Side-chain swaps in a nanobody against the MPN domain of Daud_1467

The target is the MPN domain of UPF0758 protein Daud_1467 from Desulforudis audaxviator.

Target sequence: TVRTPEEAAGLVMEEMRYFDREHFWALVLNTKNRVLAVEKVSVGTLNSSSVHPRELFKNAIRRSAAALILVHNHPSGDPAPSPQDIELTQRLFEAGEIVGIKVLDHIIIGDNKFTSLKLEGLF

Starting nanobody, numbered sequentially along the chain: QLQLVESGGGLVQAGGSLRLSCTASGSADNMGWFRQGPGKEREFVASIDLGSGSTYYVDSVKGRFTISRDNAKNTLYLQMNSLKSEDTAVYYCAALQLYDDDYTIHWGKGTRVTVSS

The predicted pose of the binder on its target:
Amino acid sequence: TVRTPEEAAGLVMEEMRYFDREHFWALVLNTKNRVLAVEKVSVGTLNSSSVHPRELFKNAIRRSAAALILVHNHPSGDPAPSPQDIELTQRLFEAGEIVGIKVLDHIIIGDNKFTSLKLEGLF
Amino acid sequence: QLQLVESGGGLVQAGGSLRLSCTASGSADNMGWFRQGPGKEREFVASIDLGSGSTYYVDSVKGRFTISRDNAKNTLYLQMNSLKSEDTAVYYCAALQLYDDDYTIHWGKGTRVTVSS
Repeated sequence: TVRTPEEAAGLVMEEMRYFDREHFWALVLNTKNRVLAVEKVSVGTLNSSSVHPRELFKNAIRRSAAALILVHNHPSGDPAPSPQDIELTQRLFEAGEIVGIKVLDHIIIGDNKFTSLKLEGLF
Repeated sequence: QLQLVESGGGLVQAGGSLRLSCTASGSADNMGWFRQGPGKEREFVASIDLGSGSTYYVDSVKGRFTISRDNAKNTLYLQMNSLKSEDTAVYYCAALQLYDDDYTIHWGKGTRVTVSS
């Protein structure tokens, strides 16, 4: 199960911290916070064309998701969120509320460190 | 393109009821209501999946608010009962088109609800 940002980051840290490009994944969760799947959504600079809400939620619905945790890495090793990271998260969160699939957090993976946008109050 | 027009807001005493309406100019996959209270960020209230009829509510309104739709009139309703001063806000209708190329959330202009004690 995944109940804390530390647990979410722990699932993906060793794989994502070494990527040389940005990768955006979604952890697909059931009602008991068990990970049903890890959806690998995009590779490359994050923007609306690379993280498409329709495809993200279509796949989550197909998997009977109750919730999502968004994760992506910063190849620089610095997990500080960009303004674009924050804006994207806010849009996905609102869409999730409308479709009934809660976006619980967005975790940015750096070099053995991470940022939780939820804990930072950014959405 | 998709136009949303809310109505039904007004002044009501605590414990009272209001029904909000939102008429859409076209189809959507999901619709819902958000609200923005004085000095607060916009927050989710309720939504409905227009295909399945499944409904979702923020905890603070469960048991008091009911979202519903009239497919023939392309109209979304929010029945608000047992209103509290904390429910004072501008209420916005929202629509999401998940299965078209336009994935933008469409927003209405809002209708003001004021709950007096």

All structures and binding outcomes here are predictions from modeled complexes of target and binder, not measurements.

Trial 1 tests binder S47->F against the target: strongly unfavorable, by prediction. The serine hydrogen-bonds to the backbone of target I98 and rests against that residue, while the phenylalanine variant has no reliable docked position. The ring cannot make that bond and probably does not fit so close to the target. The starting design remains the incumbent.

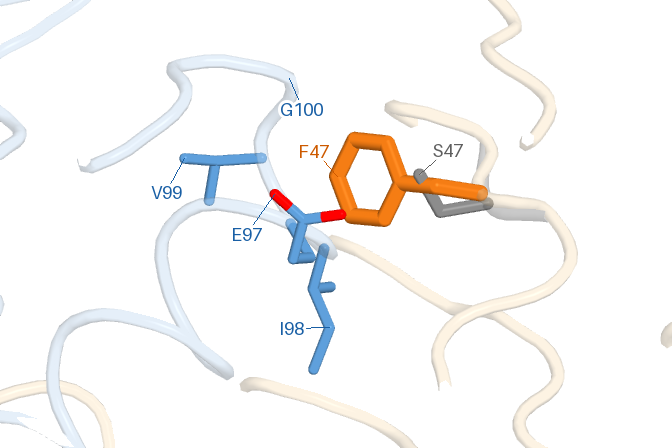
Binder S47->F, with the old side chain in gray, the new one in orange, and target E97, I98, V99 and G100 in blue. Each close-up shows one of several predicted models, with close polar atoms joined by dashes; some don't hold up in repeat predictions, and the text doesn't count them.

If trial 2's binder swap D101->K goes ahead, the incumbent is expected to remain by far the better binder. The aspartate forms a salt bridge with target R54, and with lysine the binder cannot be placed with confidence. Setting a positive charge opposite arginine likely turns attraction into repulsion, and the swap is dropped.

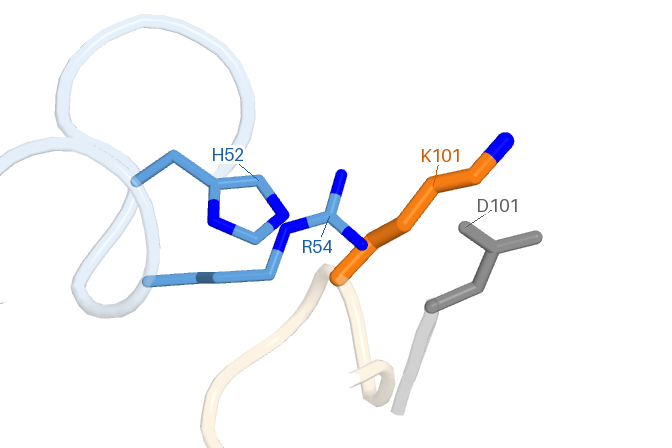
Binder D101->K, shown with target H52 and R54.

The verdict on trial 3, binder L96->I, is reduced predicted binding. Leucine lies against target A95 and I98, a nonpolar stretch of helix. The variant's placement is too uncertain to show contacts. Isoleucine is the same size but branches closer to the backbone, which suggests that shape matters here as well as hydrophobicity. Leucine stays.

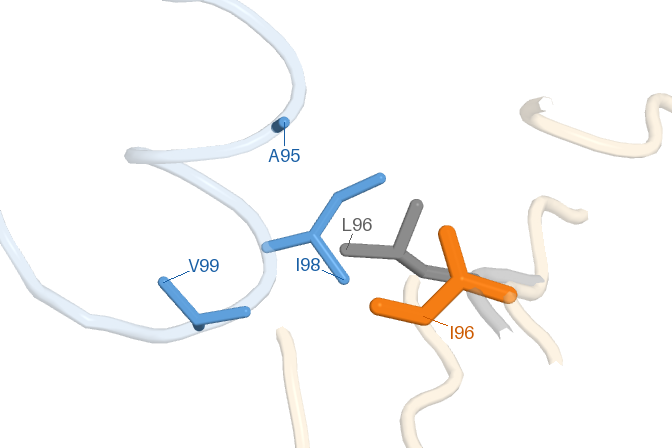
Binder L96->I, shown with target A95, I98 and V99.

Summary for trial 4, binder Y103->L: a predicted improvement. Tyrosine touches target S48 and P53 and hydrogen-bonds to both the side chain and backbone of that serine. Leucine keeps only the proline contact. The hydrogen bonds appear dispensable, and an aliphatic side chain may suit the nonpolar proline ring, though the contacts alone do not explain the gain. This variant becomes the incumbent.

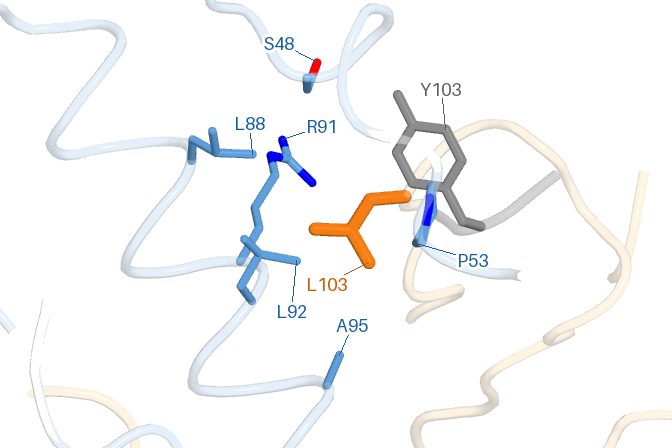
Binder Y103->L, shown with target S48, P53, L88, R91, L92 and A95.

Trial 5 tests binder N30->Y against the target: favorable, by prediction. In the incumbent, the asparagine touches target I98 and hydrogen-bonds to its backbone. Tyrosine gives up the bond but spreads across both target I98 and V99. Covering more of this hydrophobic helix end with a broad ring plausibly outweighs the lost polar contact. The swap is carried forward.

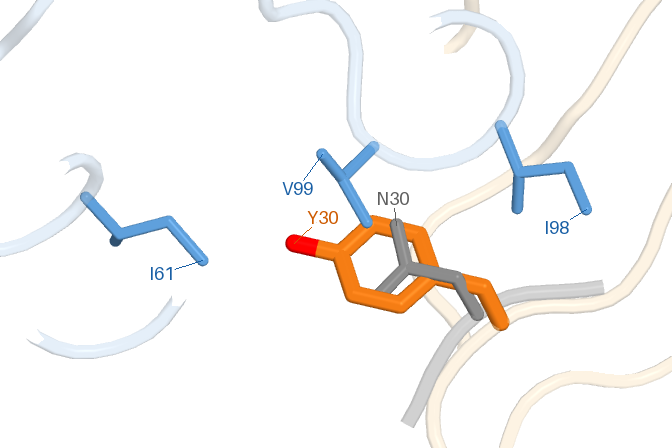
Binder N30->Y, shown with target I61, I98 and V99.

If trial 6's binder swap D101->T goes ahead, the incumbent is predicted to remain the better binder. The salt bridge to target R54 gives way to glancing contact with target S48, P53 and R54. Threonine is neutral, so this loss suggests that the aspartate's negative charge is useful in itself. Aspartate stays.

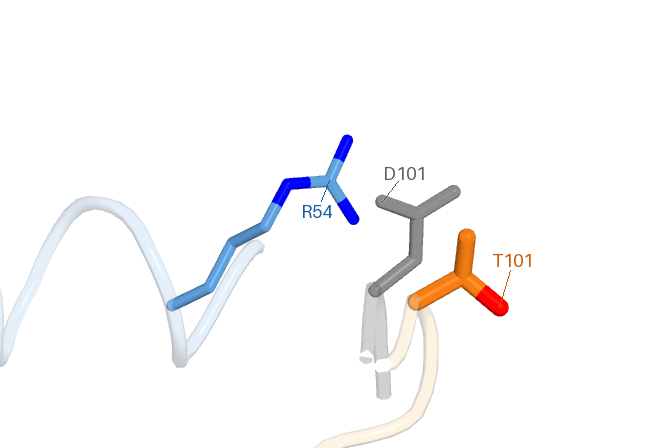
Binder D101->T, shown with target R54.

The verdict on trial 7, binder S47->F applied to the current incumbent, is greatly reduced predicted binding. Serine still sits against target I98 and bonds to its backbone, and phenylalanine again yields no dependable complex. The changes at binder positions 30 and 103 apparently do nothing to accommodate a ring here, so serine is kept.

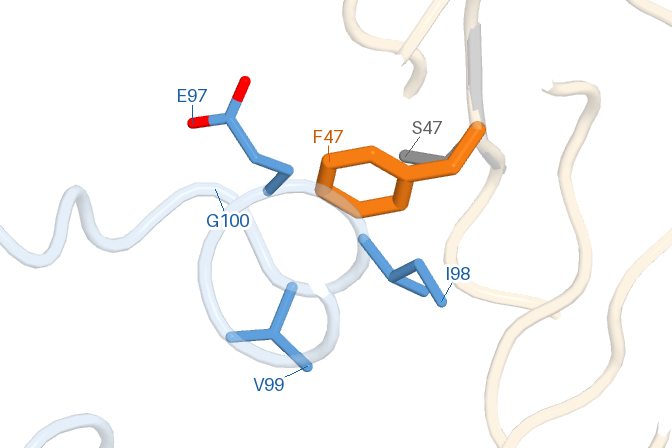
Binder S47->F, shown with target E97, I98, V99 and G100.

Summary for trial 8, binder D102->R: a predicted neutral change. The aspartate has no consistent partner on the target in this incumbent, and arginine only brushes target S48 and P53. Reversing the charge probably matters little because neither side chain is much engaged. The swap is not carried forward.

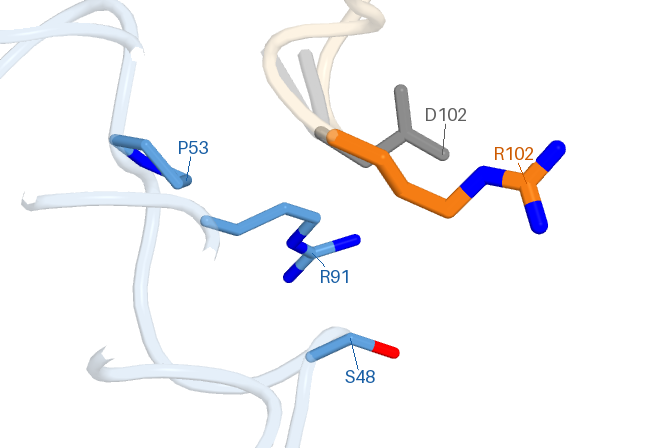
Binder D102->R, shown with target S48, P53 and R91.

Trial 9 tests binder L96->D against the target: strongly unfavorable, by prediction. Leucine presses against target I98, whereas the aspartate variant finds no convincing position. A carboxylate there would likely have to shed water without gaining a polar partner, which would explain a heavier penalty than isoleucine's change of shape. Leucine is retained.

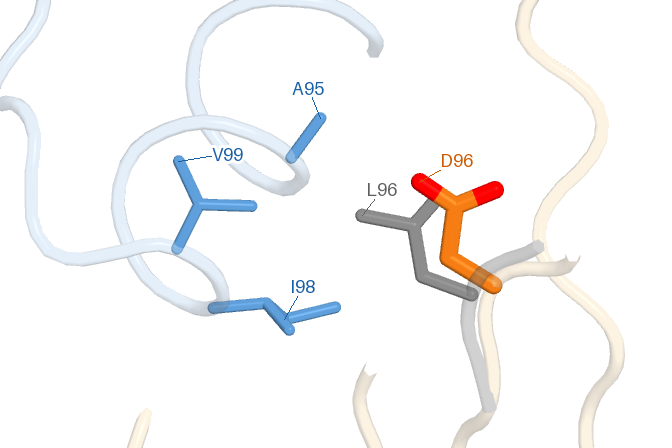
Binder L96->D, shown with target A95, I98 and V99.

If trial 10's binder swap L98->Y goes ahead, the incumbent is expected to remain the better binder. Leucine grazes target R54, I61 and V99, while tyrosine grazes only target R54 and I61. The larger ring adds no firm contact, but such faint differences do not really explain the loss. The swap is dropped.

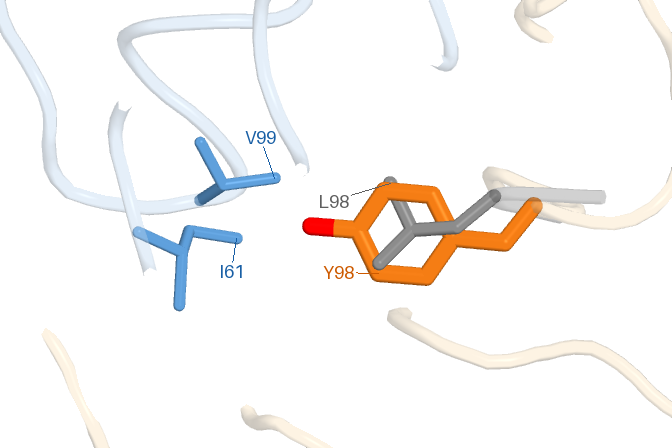
Binder L98->Y, shown with target I61 and V99.

The verdict on trial 11, binder L103->W, is essentially unchanged predicted binding. In this incumbent, leucine lies against target P53, F57 and A95. Tryptophan touches target S48, H52, P53, L88, R91 and L92 and hydrogen-bonds to the backbone of that serine, while binder L98 and Y99 settle against target R54. Losing target F57 and A95 may offset these additions, so a wider footprint need not mean a better design. Leucine stays.

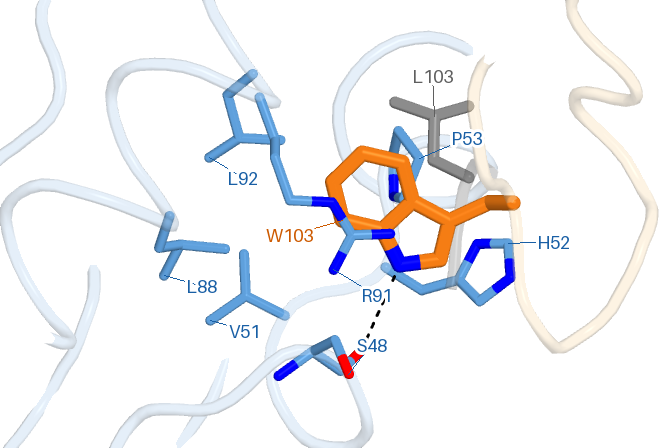
Binder L103->W, shown with target S48, V51, H52, P53, L88, R91 and L92.

Summary for trial 12, binder D101->Y: a large predicted setback. Tyrosine only skims target R54, where aspartate makes a salt bridge. Like threonine it removes the negative charge, and its bulk may account for the greater cost. The incumbent stands.

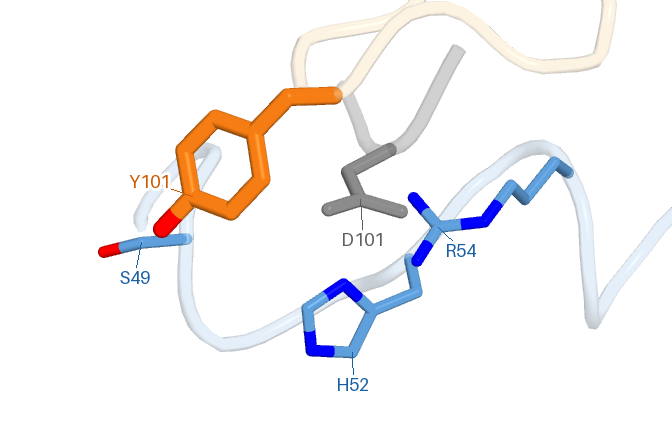
Binder D101->Y, shown with target S49, H52 and R54.

Trial 13 tests binder L103->I against the target: favorable, by prediction. Isoleucine keeps the contact with target P53, trades target F57 and A95 for L92, and hydrogen-bonds through its own backbone to target R91. Elsewhere, binder L98 comes to rest on target R54 and F57 and makes a backbone hydrogen bond to that arginine, while binder F34 and W107 lose touch with target E94.

The new hydrogen bonds use the binder's main chain, so the side chain's benefit is probably indirect. Branching near the backbone may reseat the long binding loop that carries it. The same exchange is unfavorable at binder position 96, a reminder that the choice between these isomers depends on the site. This variant becomes the incumbent.

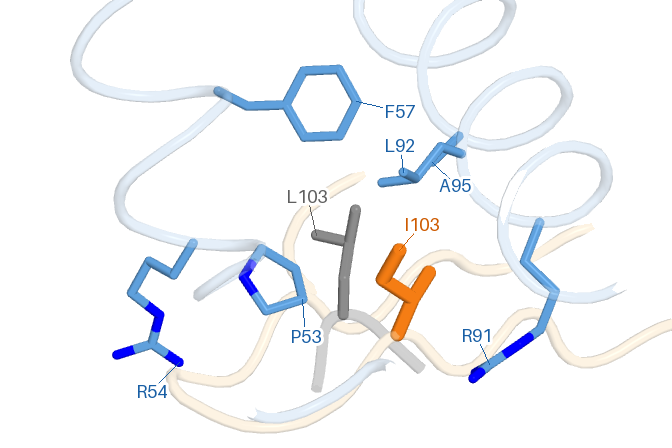
Binder L103->I, shown with target P53, R54, F57, R91, L92 and A95.

If trial 14's binder swap Y99->S goes ahead, the incumbent is predicted to be roughly matched as a binder. Both residues make the same hydrogen bond from their backbone to that of target R54. That bond needs no ring, which likely explains why a much smaller side chain is tolerated. Tyrosine is kept.

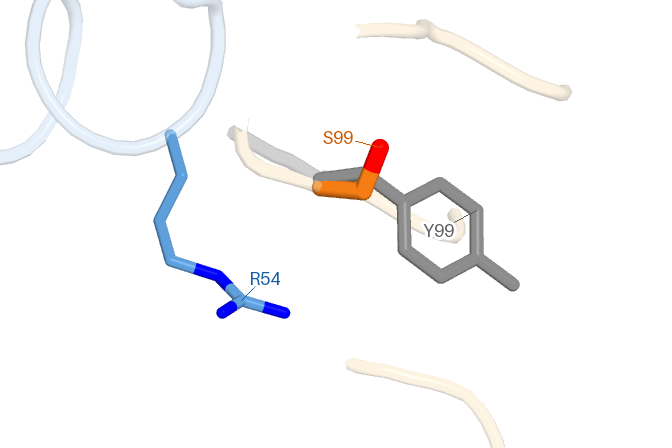
Binder Y99->S, shown with target R54.

The verdict on trial 15, binder Y30->V, is sharply reduced predicted binding. Tyrosine covers target I98 and V99, and with valine the modeled complex becomes unreliable. Being nonpolar is apparently not enough here. Valine may lack the reach, or its branching may disturb the binder's loop. The swap is dropped.

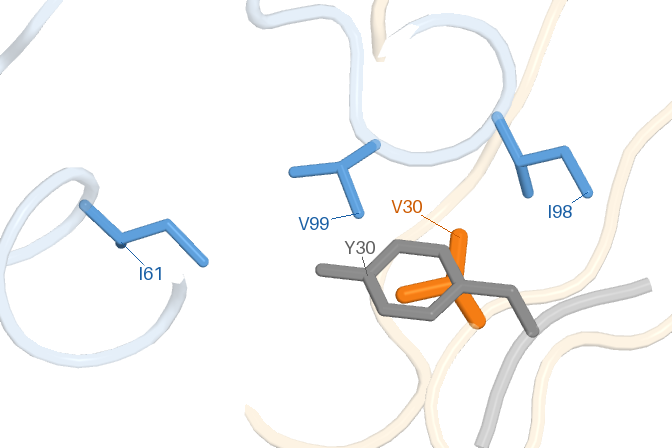
Binder Y30->V, shown with target I61, I98 and V99.

Summary for trial 16, binder Y56->K: a predicted setback. Tyrosine lies over target V99 and G100, where the helix runs into a loop. Lysine keeps only the glycine contact, and binder D102 loses the hydrogen bond it makes to target S48 in this incumbent. A flexible, charged chain probably covers the valine less well than a flat ring does. Tyrosine stays.

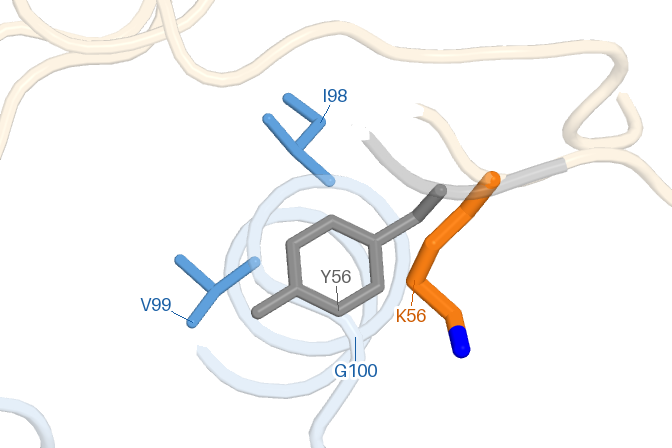
Binder Y56->K, shown with target I98, V99 and G100.

Trial 17 tests binder Y56->T against the target: unfavorable, by prediction. Threonine scarcely reaches target V99 and G100, so it seems too short to stand in for the ring. Binder I103 gains contact with target R91, but binder Y99 loses its backbone bond to target R54, binder D101 its contact with target S49, and binder D102 its bond to target S48. These distant changes suggest a shift in how the binder sits. The incumbent stands.

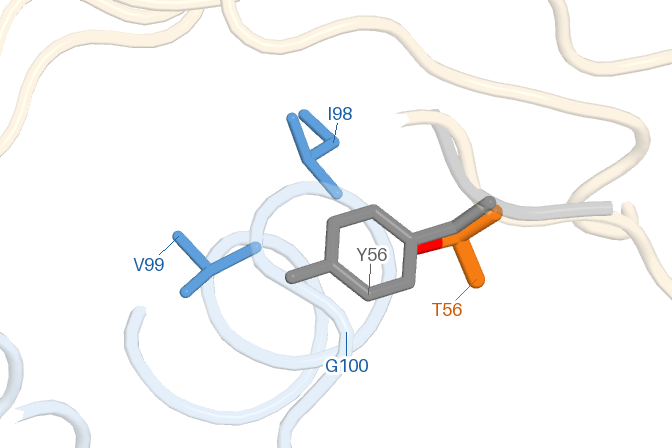
Binder Y56->T, shown with target I98, V99 and G100.

If trial 18's binder swap Y30->N goes ahead, the incumbent is expected to remain the better binder. Restoring the starting asparagine preserves contact with target I98 but gives up target V99, and binder D102 loses its hydrogen bond to target S48. This agrees with trial 5 and supports the value of a ring spanning both hydrophobic residues. Tyrosine is retained.

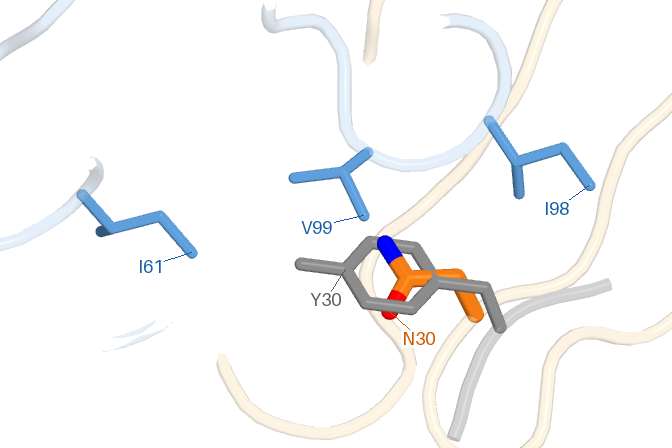
Binder Y30->N, shown with target I61, I98 and V99.

The verdict on trial 19, binder D29->S, is greatly reduced predicted binding. Aspartate makes only marginal contact with target R54, and serine has no lasting contact at all. Binder W107 regains target E94, but binder L98 no longer rests on target R54 and F57, and binder Y99 loses its backbone bond to target R54. The direct contact is too slight to explain so large a loss. The negative charge may help hold the arginine where the long loop can engage it. The swap is dropped.

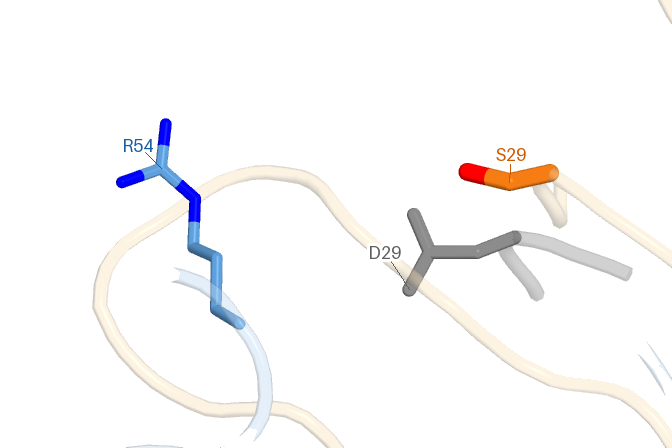
Binder D29->S, shown with target R54.

The best design overall is the incumbent from trial 13. It carries binder N30->Y/Y103->I, the latter reached by way of leucine. It is predicted to bind far better than the starting design, and its interface is modeled with confidence.

Final sequence: QLQLVESGGGLVQAGGSLRLSCTASGSADYMGWFRQGPGKEREFVASIDLGSGSTYYVDSVKGRFTISRDNAKNTLYLQMNSLKSEDTAVYYCAALQLYDDDITIHWGKGTRVTVSS

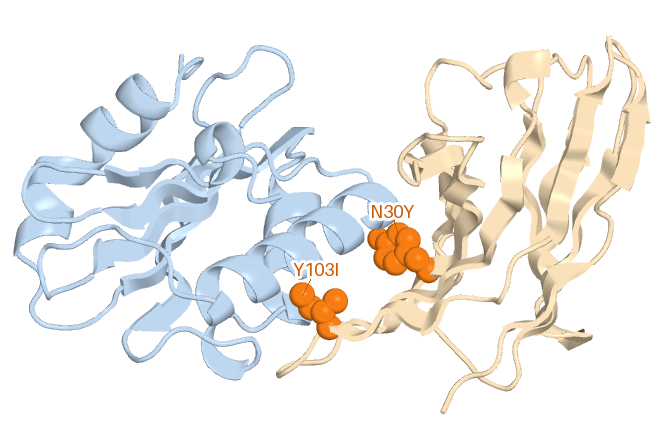
The whole final complex, with the target in pale blue, the binder in pale orange, and the side chains that differ from the start as orange spheres.

The predictions favor a binder that surrounds the hydrophobic helix end at target I98 and V99. That means tyrosine rings at binder positions 30 and 56, leucine at 96, and a small hydrogen-bonding serine at 47. Binder F34 and I105 also touch target I98, binder F44 lies against target E97, and binder R42 forms a salt bridge with target E94, although no trial tests these positions.

Around target P53 and R54, the predictions favor isoleucine at binder position 103, leucine over tyrosine at 98, and aspartates at 29 and 101. The evidence for binder D101 comes from designs in which it pairs with target R54, whereas in the final model it touches target S49 and bonds to it backbone to backbone. Binder position 99 works through its main chain and tolerates serine. Binder position 102 tolerates arginine while disengaged, but its aspartate ends up with a hydrogen bond to target S48 and a salt bridge to target R91, so that tolerance may not carry over.

The binder changes that the predictions argue against are a bulky ring at 47, a negative charge or early branching at 96, loss of the rings at 30 and 56, and loss of the acids at 29 and 101. They also favor judging each swap by the whole interface, since added contacts can bring no gain and a residue that hardly meets the target can be costly to replace.